User: The target is Immunity protein 8 from Micromonospora.

Target sequence: MRAEVRQVRFPDLETGQPFDRVNTVQLAEVYVGVVGEPGEEHYQVTACTPAALVDLLAKQSFLLGRHWLFVAEFSPATVEAALRKLIGNIEASRRVELAQKVGRIGLWEFEDYCG

Starting minibinder: REALLRAAVKRYDFLIRQAREGREPSLAPSFLLAGLTREDFEEVRRRLFGGEDSPEARLFRVMVERQLAYNRAQQ

Here is the predicted structure of the unmutated complex.
């Protein structure tokens, strides 16, 4: 079975908050299912531009970057396309295994429940 | 079983917060919650709402019925 991005939402953009396309950090809510099947799992990815990363590291000595996606310039379309490319190639024989593999890219809402 | 109940509480609390903020939460079922029964979701309801009827509790019931329909189809 293969993973499929069903939707990507940007909650801060839904509230109309302004942003600088080359200096921003944006939370992406990523909804992932199985191709040809109902059901989905929920993930979070942090999209970050290089200038924003520089600003963050000026305030803290390190950042792990787990479930972060770095883009030269932020747009909803660019981030969604990247996520569809990265996630759409993930395959597994079981649905929970598939969800765990997608968890390499995004913070799975059930990450601590890995059975 | 307890870990799965806590996961369910976490998912539905997140979705209900979206609705409370005026956002449209996804009503799609979860793969992980496919093993939960109606009795399990009644326990989740008690943890989230304490038995009160509210717009949030009614939304939860809609999401649970979709999840239970998905769970039946997996059998």
């Amino acid at each position: 079975m293969r993973a499929e991005v069903r939707q990507v939402r940007f909650p801060d953009l839904e509230t109309g908050q302004p942003f600088d396309r080359v200096n921003t950090v944006q939370l992406a809510e990523v909804y992932v299912g199985v191709v040809g099947e109902p059901g989905e799992e929920h993930y979070q990815v942090t999209a970050c531009t290089p200038a924003a990363l520089v600003d963050l590291l000026a305030k803290q000595s390190f950042l792990l970057g787990r479930h972060w996606l770095f883009v030269a310039e932020f747009s909803p379309a660019t981030v969604e396309a990247a996520l569809r490319k990265l996630i759409g190639n993930i395959e597994a024989s079981r649905r929970v295994e598939l969800a765990q593999k997608v968890g390499r890219i995004g913070l799975w809402e059930f990450e601590d429940y890995c059975g | 079983r307890e870990a799965l109940l806590r996961a369910a509480v976490k998912r539905y609390d997140f979705l209900i917060r979206q609705a409370r903020e005026g956002r449209e939460p996804s009503l799609a079922p979860s793969f992980l919650l496919a093993g939960l029964t109606r009795e399990d979701f009644e326990e989740v309801r008690r943890r989230l709402f304490g038995g009160e009827d509210s717009p949030e509790a009614r939304l939860f019931r809609v999401m649970v019925e979709r999840q239970l329909a998905y769970n039946r189809a997996q059998q």

Advisor: All structures and outcomes here are a model's predictions, plausible but unconfirmed by experiment.

User: The first trial is L15K+S26A. Binder L15, in helix 1, touches target H42, while loop residue S26 touches target Y31 and hydrogen-bonds to E40. What happens?

Advisor: The pair ranks far worse than the start, which remains the current lead. The model cannot place it reliably. Losing serine's hydrogen-bonding hydroxyl may hurt, but so may the lysine.

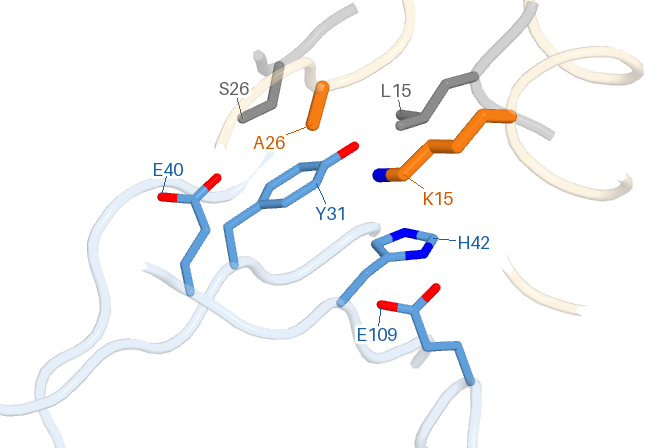
L15K+S26A near target Y31, E40 and H42, with old side chains gray, new ones orange and target residues blue. Only one of the repeated predictions is pictured each time, with dashes for its possible hydrogen bonds; the text follows the consensus of the predictions, so the two can differ.

User: What about A3S+R23E? Binder A3 touches target Y113. Loop residue R23 forms salt bridges with target E14 and E29, beside P11 and R9.

Advisor: It underperforms badly in silico, with no dependable binding position. Glutamate would probably repel the two target acids, though A3S may contribute.

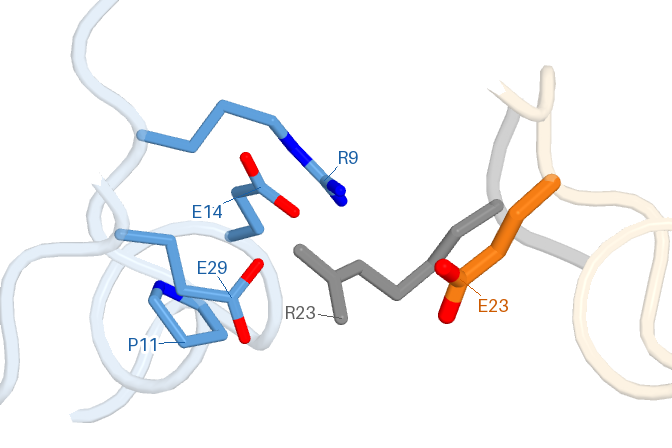
R23E near target R9, P11, E14 and E29.

User: And R6Q+L32F? Binder R6, in helix 1, has no lasting contact, and loop residue L32 rests against target F110 and Y113.

Advisor: This is a better predicted binder and becomes the current lead. Q6 touches target Y113, while F32 keeps leucine's partners and adds target W108, C114 and a backbone hydrogen bond to E41. The ring plausibly fills this aromatic patch better, although either change could be responsible.

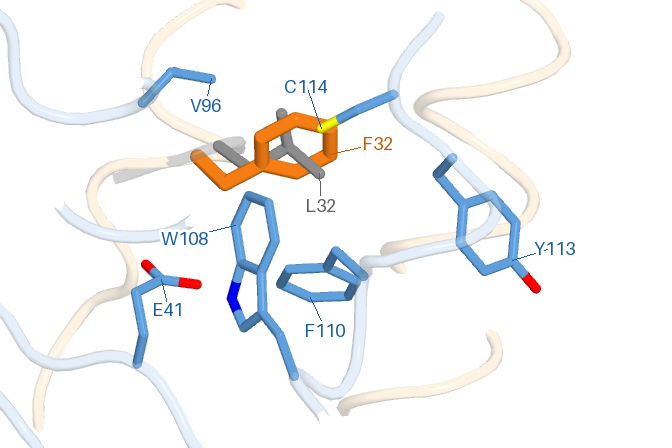
L32F among target E41, W108, F110, Y113 and C114.

User: How does F32K+Y70W fare? Binder F32 occupies that patch, and Y70, in helix 3, touches target P38 and G39.

Advisor: By the model, it is far less likely to bind, and no clear arrangement emerges. Burying a charge is probably costly, and the bulkier tryptophan may also fit poorly.

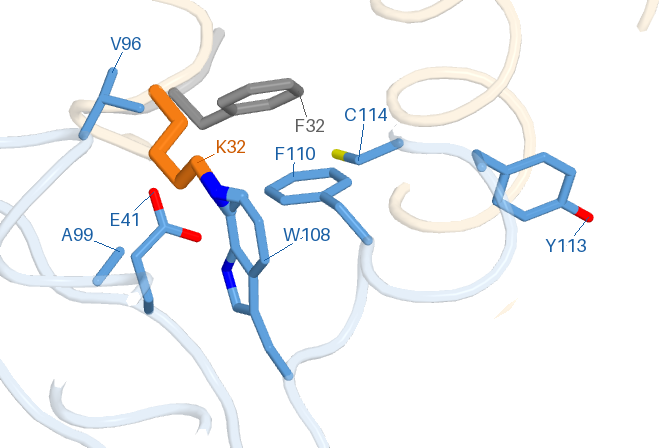
F32K beside target W108, F110 and Y113.

User: What does A7K do? Binder A7, in helix 1, lies against target F110 and Y113.

Advisor: It is predicted to weaken binding. K7 retains only target F110, while binder K10 loses target Y113 and binder R11 loses target F110. The long side chain seems to disturb its neighbors' packing.

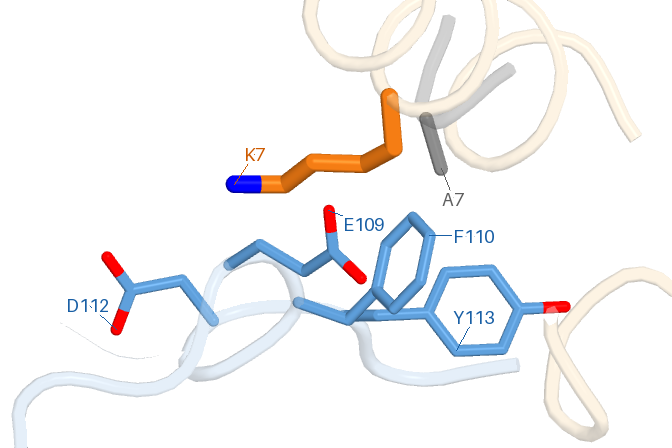
A7K near target E109, F110 and Y113.

User: And A7L+K10E? Alongside A7, binder K10 touches target Y113 and hydrogen-bonds to the E109 backbone.

Advisor: This ranks far below the current lead, without a trustworthy placement. Leucine may crowd the site, and glutamate cannot replace lysine as a hydrogen-bond donor, but their effects cannot be separated.

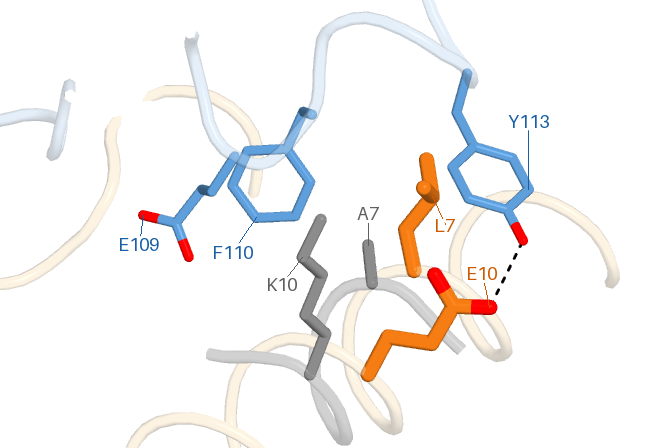
A7L+K10E beside target E109, F110 and Y113.

User: What about F49L? Binder F49, in helix 2, makes no consistent contact with the target.

Advisor: It outperforms the current lead in silico and is carried forward. L49 also stays off the interface, so contacts do not explain the gain.

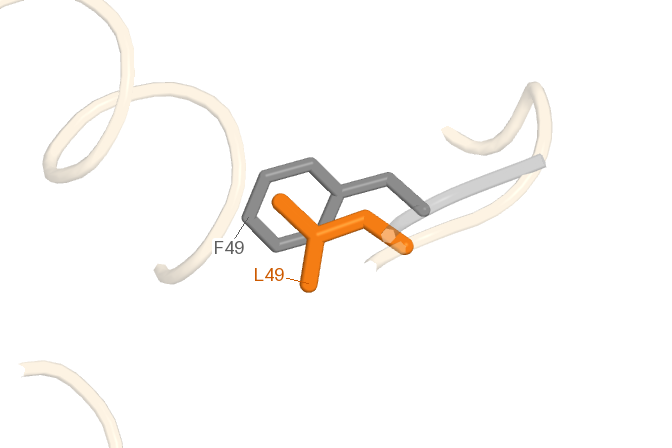
F49L, with no target residue close enough to show.

User: Next is Q6K+R23K. Binder Q6 touches target Y113, and R23 pairs with target E14 and E29.

Advisor: The result is a much poorer predicted binder. K6 only grazes target Y113, and K23 skims target R9 and P11 without either salt bridge. Lysine may lack the reach and broad charged group needed to span both acids, though Q6K could share the blame.

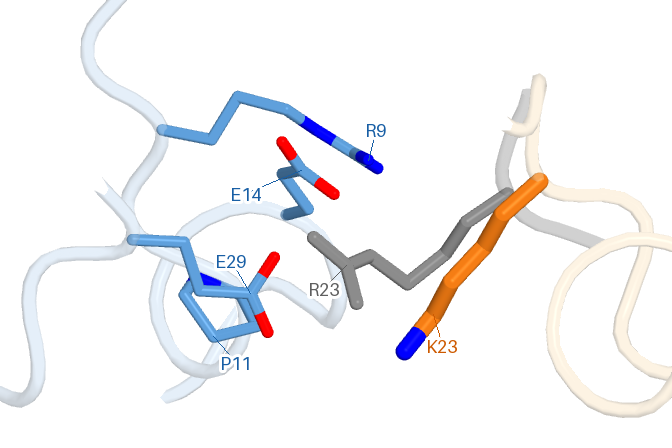
R23K near target R9, P11, E14 and E29.

User: How about E24P+F32P? In the binder loop, E24's backbone hydrogen-bonds to target R9, and F32's to target E41 beside the aromatic patch.

Advisor: It ranks worse. P24 preserves its bond, but P32 loses target E41 and Y113. Proline has neither a backbone NH nor an aromatic ring, which suggests position 32 is the problem.

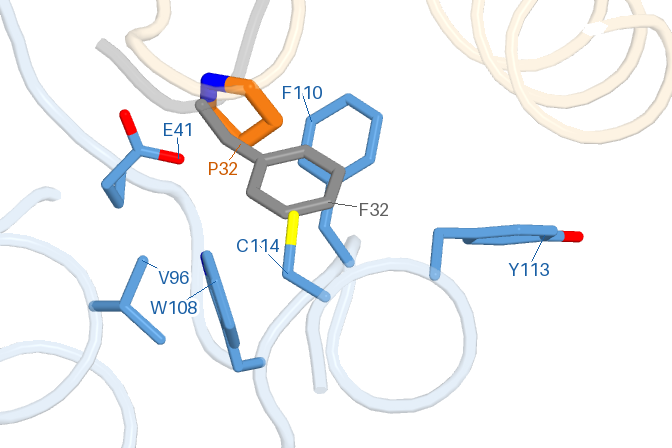
F32P near target E41, W108, F110 and Y113.

User: And E24P+F31Y? Binder E24 has that bond to target R9. Loop residue F31 touches target E40, E41, R95 and A99, with a backbone hydrogen bond to E41.

Advisor: The pair is predicted to strengthen binding, and both changes join the current lead. Both backbone bonds persist, and binder Y31 adds hydrogen bonds to the target backbone at V34, P38 and G39. Its hydroxyl likely anchors the ring there, while proline may stiffen the binder loop. Neither change is tested alone.

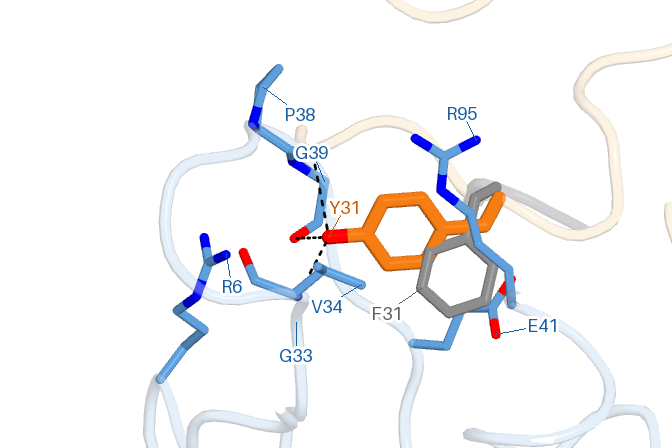
F31Y among target V34, P38, G39, E41 and R95.

User: What of R23H+F32Y? Binder R23 bridges target E14 and E29, while F32 meets target W108, F110 and Y113.

Advisor: This underperforms in silico. H23 hydrogen-bonds to target R9 and E14 but forms no salt bridges. Y32 keeps the aromatic contacts, adding target V96 and a bond to the Y113 backbone. The lost charge pairing may outweigh these additions.

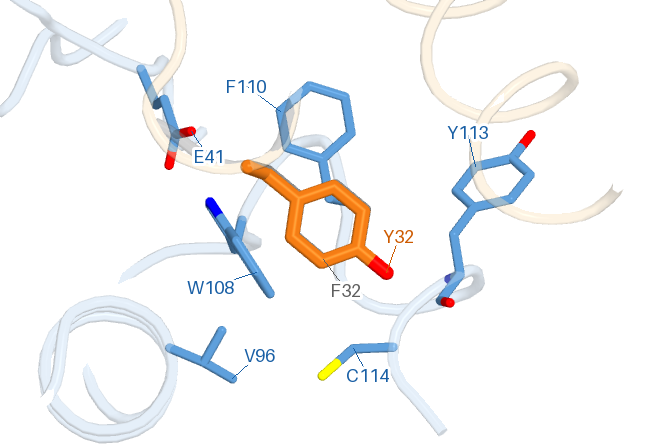
F32Y beside target V96, W108, F110 and Y113.

User: What happens with F32V alone, in that same aromatic patch?

Advisor: Predicted binding weakens sharply. V32 touches the same target residues, but binder Q6 and K10 lose target Y113. Valine is probably too small to fill the space and keep helix 1 seated as before.

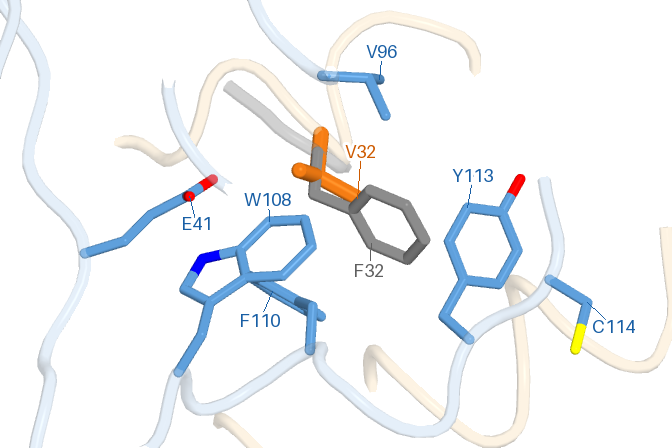
F32V near target W108, F110 and Y113.

User: And S26T+F32E? Binder S26 contacts target Y31 and E40, and F32 sits against the target aromatics.

Advisor: It ranks far worse. T26 keeps serine's contacts, whereas E32 loses target Y113. The likelier cause is an acid in a hydrophobic site close to target E41.

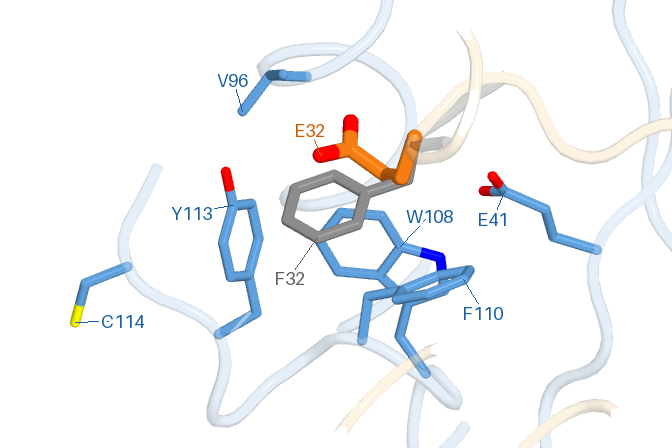
F32E among target E41, W108, F110 and Y113.

User: How does F14Q+Y31Q do? Binder F14, in helix 1, touches target E29 and H42, and binder Y31 bonds to the target backbone at V34, P38 and G39.

Advisor: The model finds it much less likely to bind and settles on no reliable complex. Glutamine can hydrogen-bond, but probably cannot replace a ring's packing at one or both sites.

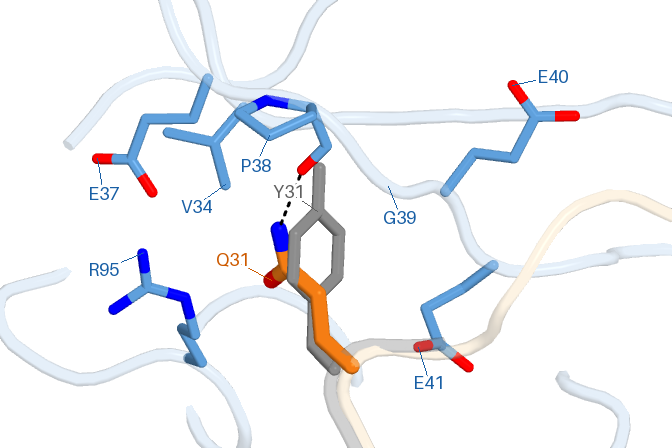
Y31Q near target V34, P38, G39 and R95.

User: What about Y31N+Q74D? Binder Y31 holds that same target loop, and Q74, in helix 3, just brushes target R95.

Advisor: It is a far poorer predicted binder, with its placement uncertain. Asparagine is probably too short to reach tyrosine's partners, though Q74D may also matter.

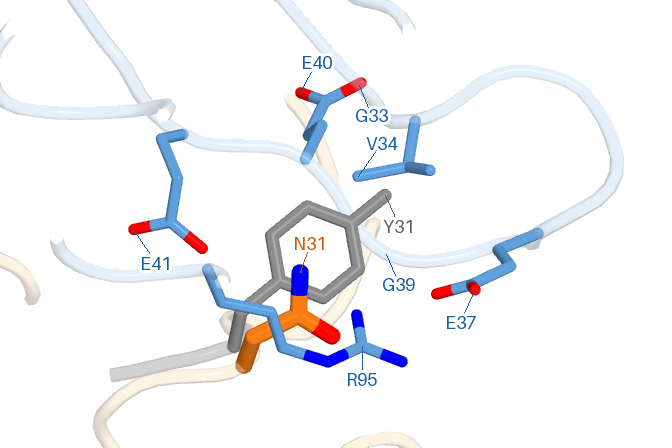
Y31N beside target G33, V34, G39 and R95.

User: And Q18L+F32M? Binder Q18, in helix 1, hydrogen-bonds to target E29 and Y31, while F32 contacts target W108, F110 and Y113.

Advisor: This underperforms heavily in silico. L18 loses both bonds. M32 keeps the aromatic contacts and adds target V96 and C114, yet binder Q6 and K10 lose target Y113. The missing bonds, methionine's flexibility or both could account for it.

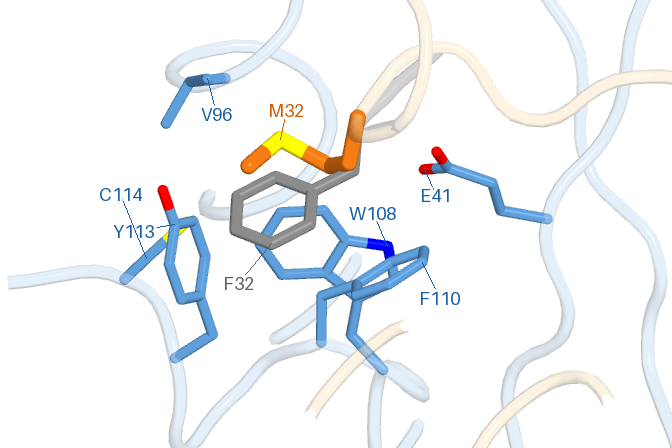
F32M among target V96, W108, F110, Y113 and C114.

User: Which design ranks best overall?

Advisor: The one carrying R6Q+E24P+F31Y+L32F+F49L, which ranks far better than the start and has a confidently predicted interface.

Its sequence: REALLQAAVKRYDFLIRQAREGRPPSLAPSYFLAGLTREDFEEVRRRLLGGEDSPEARLFRVMVERQLAYNRAQQ

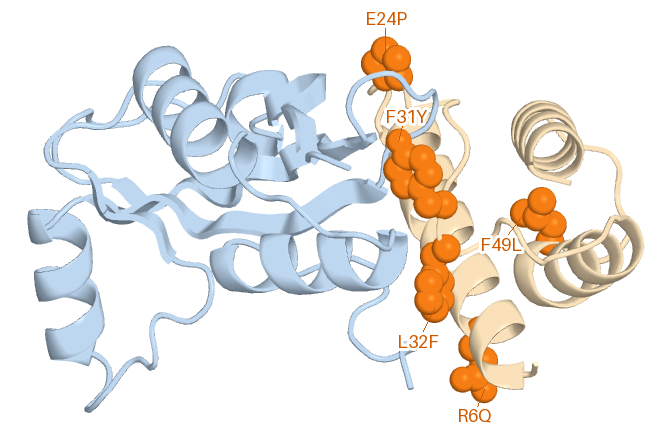
The final complex, with the target pale blue, the binder pale orange and changed side chains as orange spheres.

User: What does this target want from a binder?

Advisor: The predictions favor two adjacent aromatics in the binder loop, both with backbone bonds to target E41. Tyrosine at 31 bonds to the target backbone at V34, P38 and G39, and phenylalanine at 32 nestles against target W108, F110 and Y113. Arginine at 23 pairs with target E14 and E29, and serine at 26 bonds to target E40.

In helix 1, they favor a small alanine at 7, positive K10 and R11 near target E109, aromatic F14 against target H42 and hydrogen-bonding Q18 by target E29 and Y31.

They argue against large side chains at 7, replacing R23, swapping the ring at 31 for a polar amide, and small, charged or flexible residues or proline at 32. Of these warnings, only A7K and F32V rest on single changes, so the others are less certain.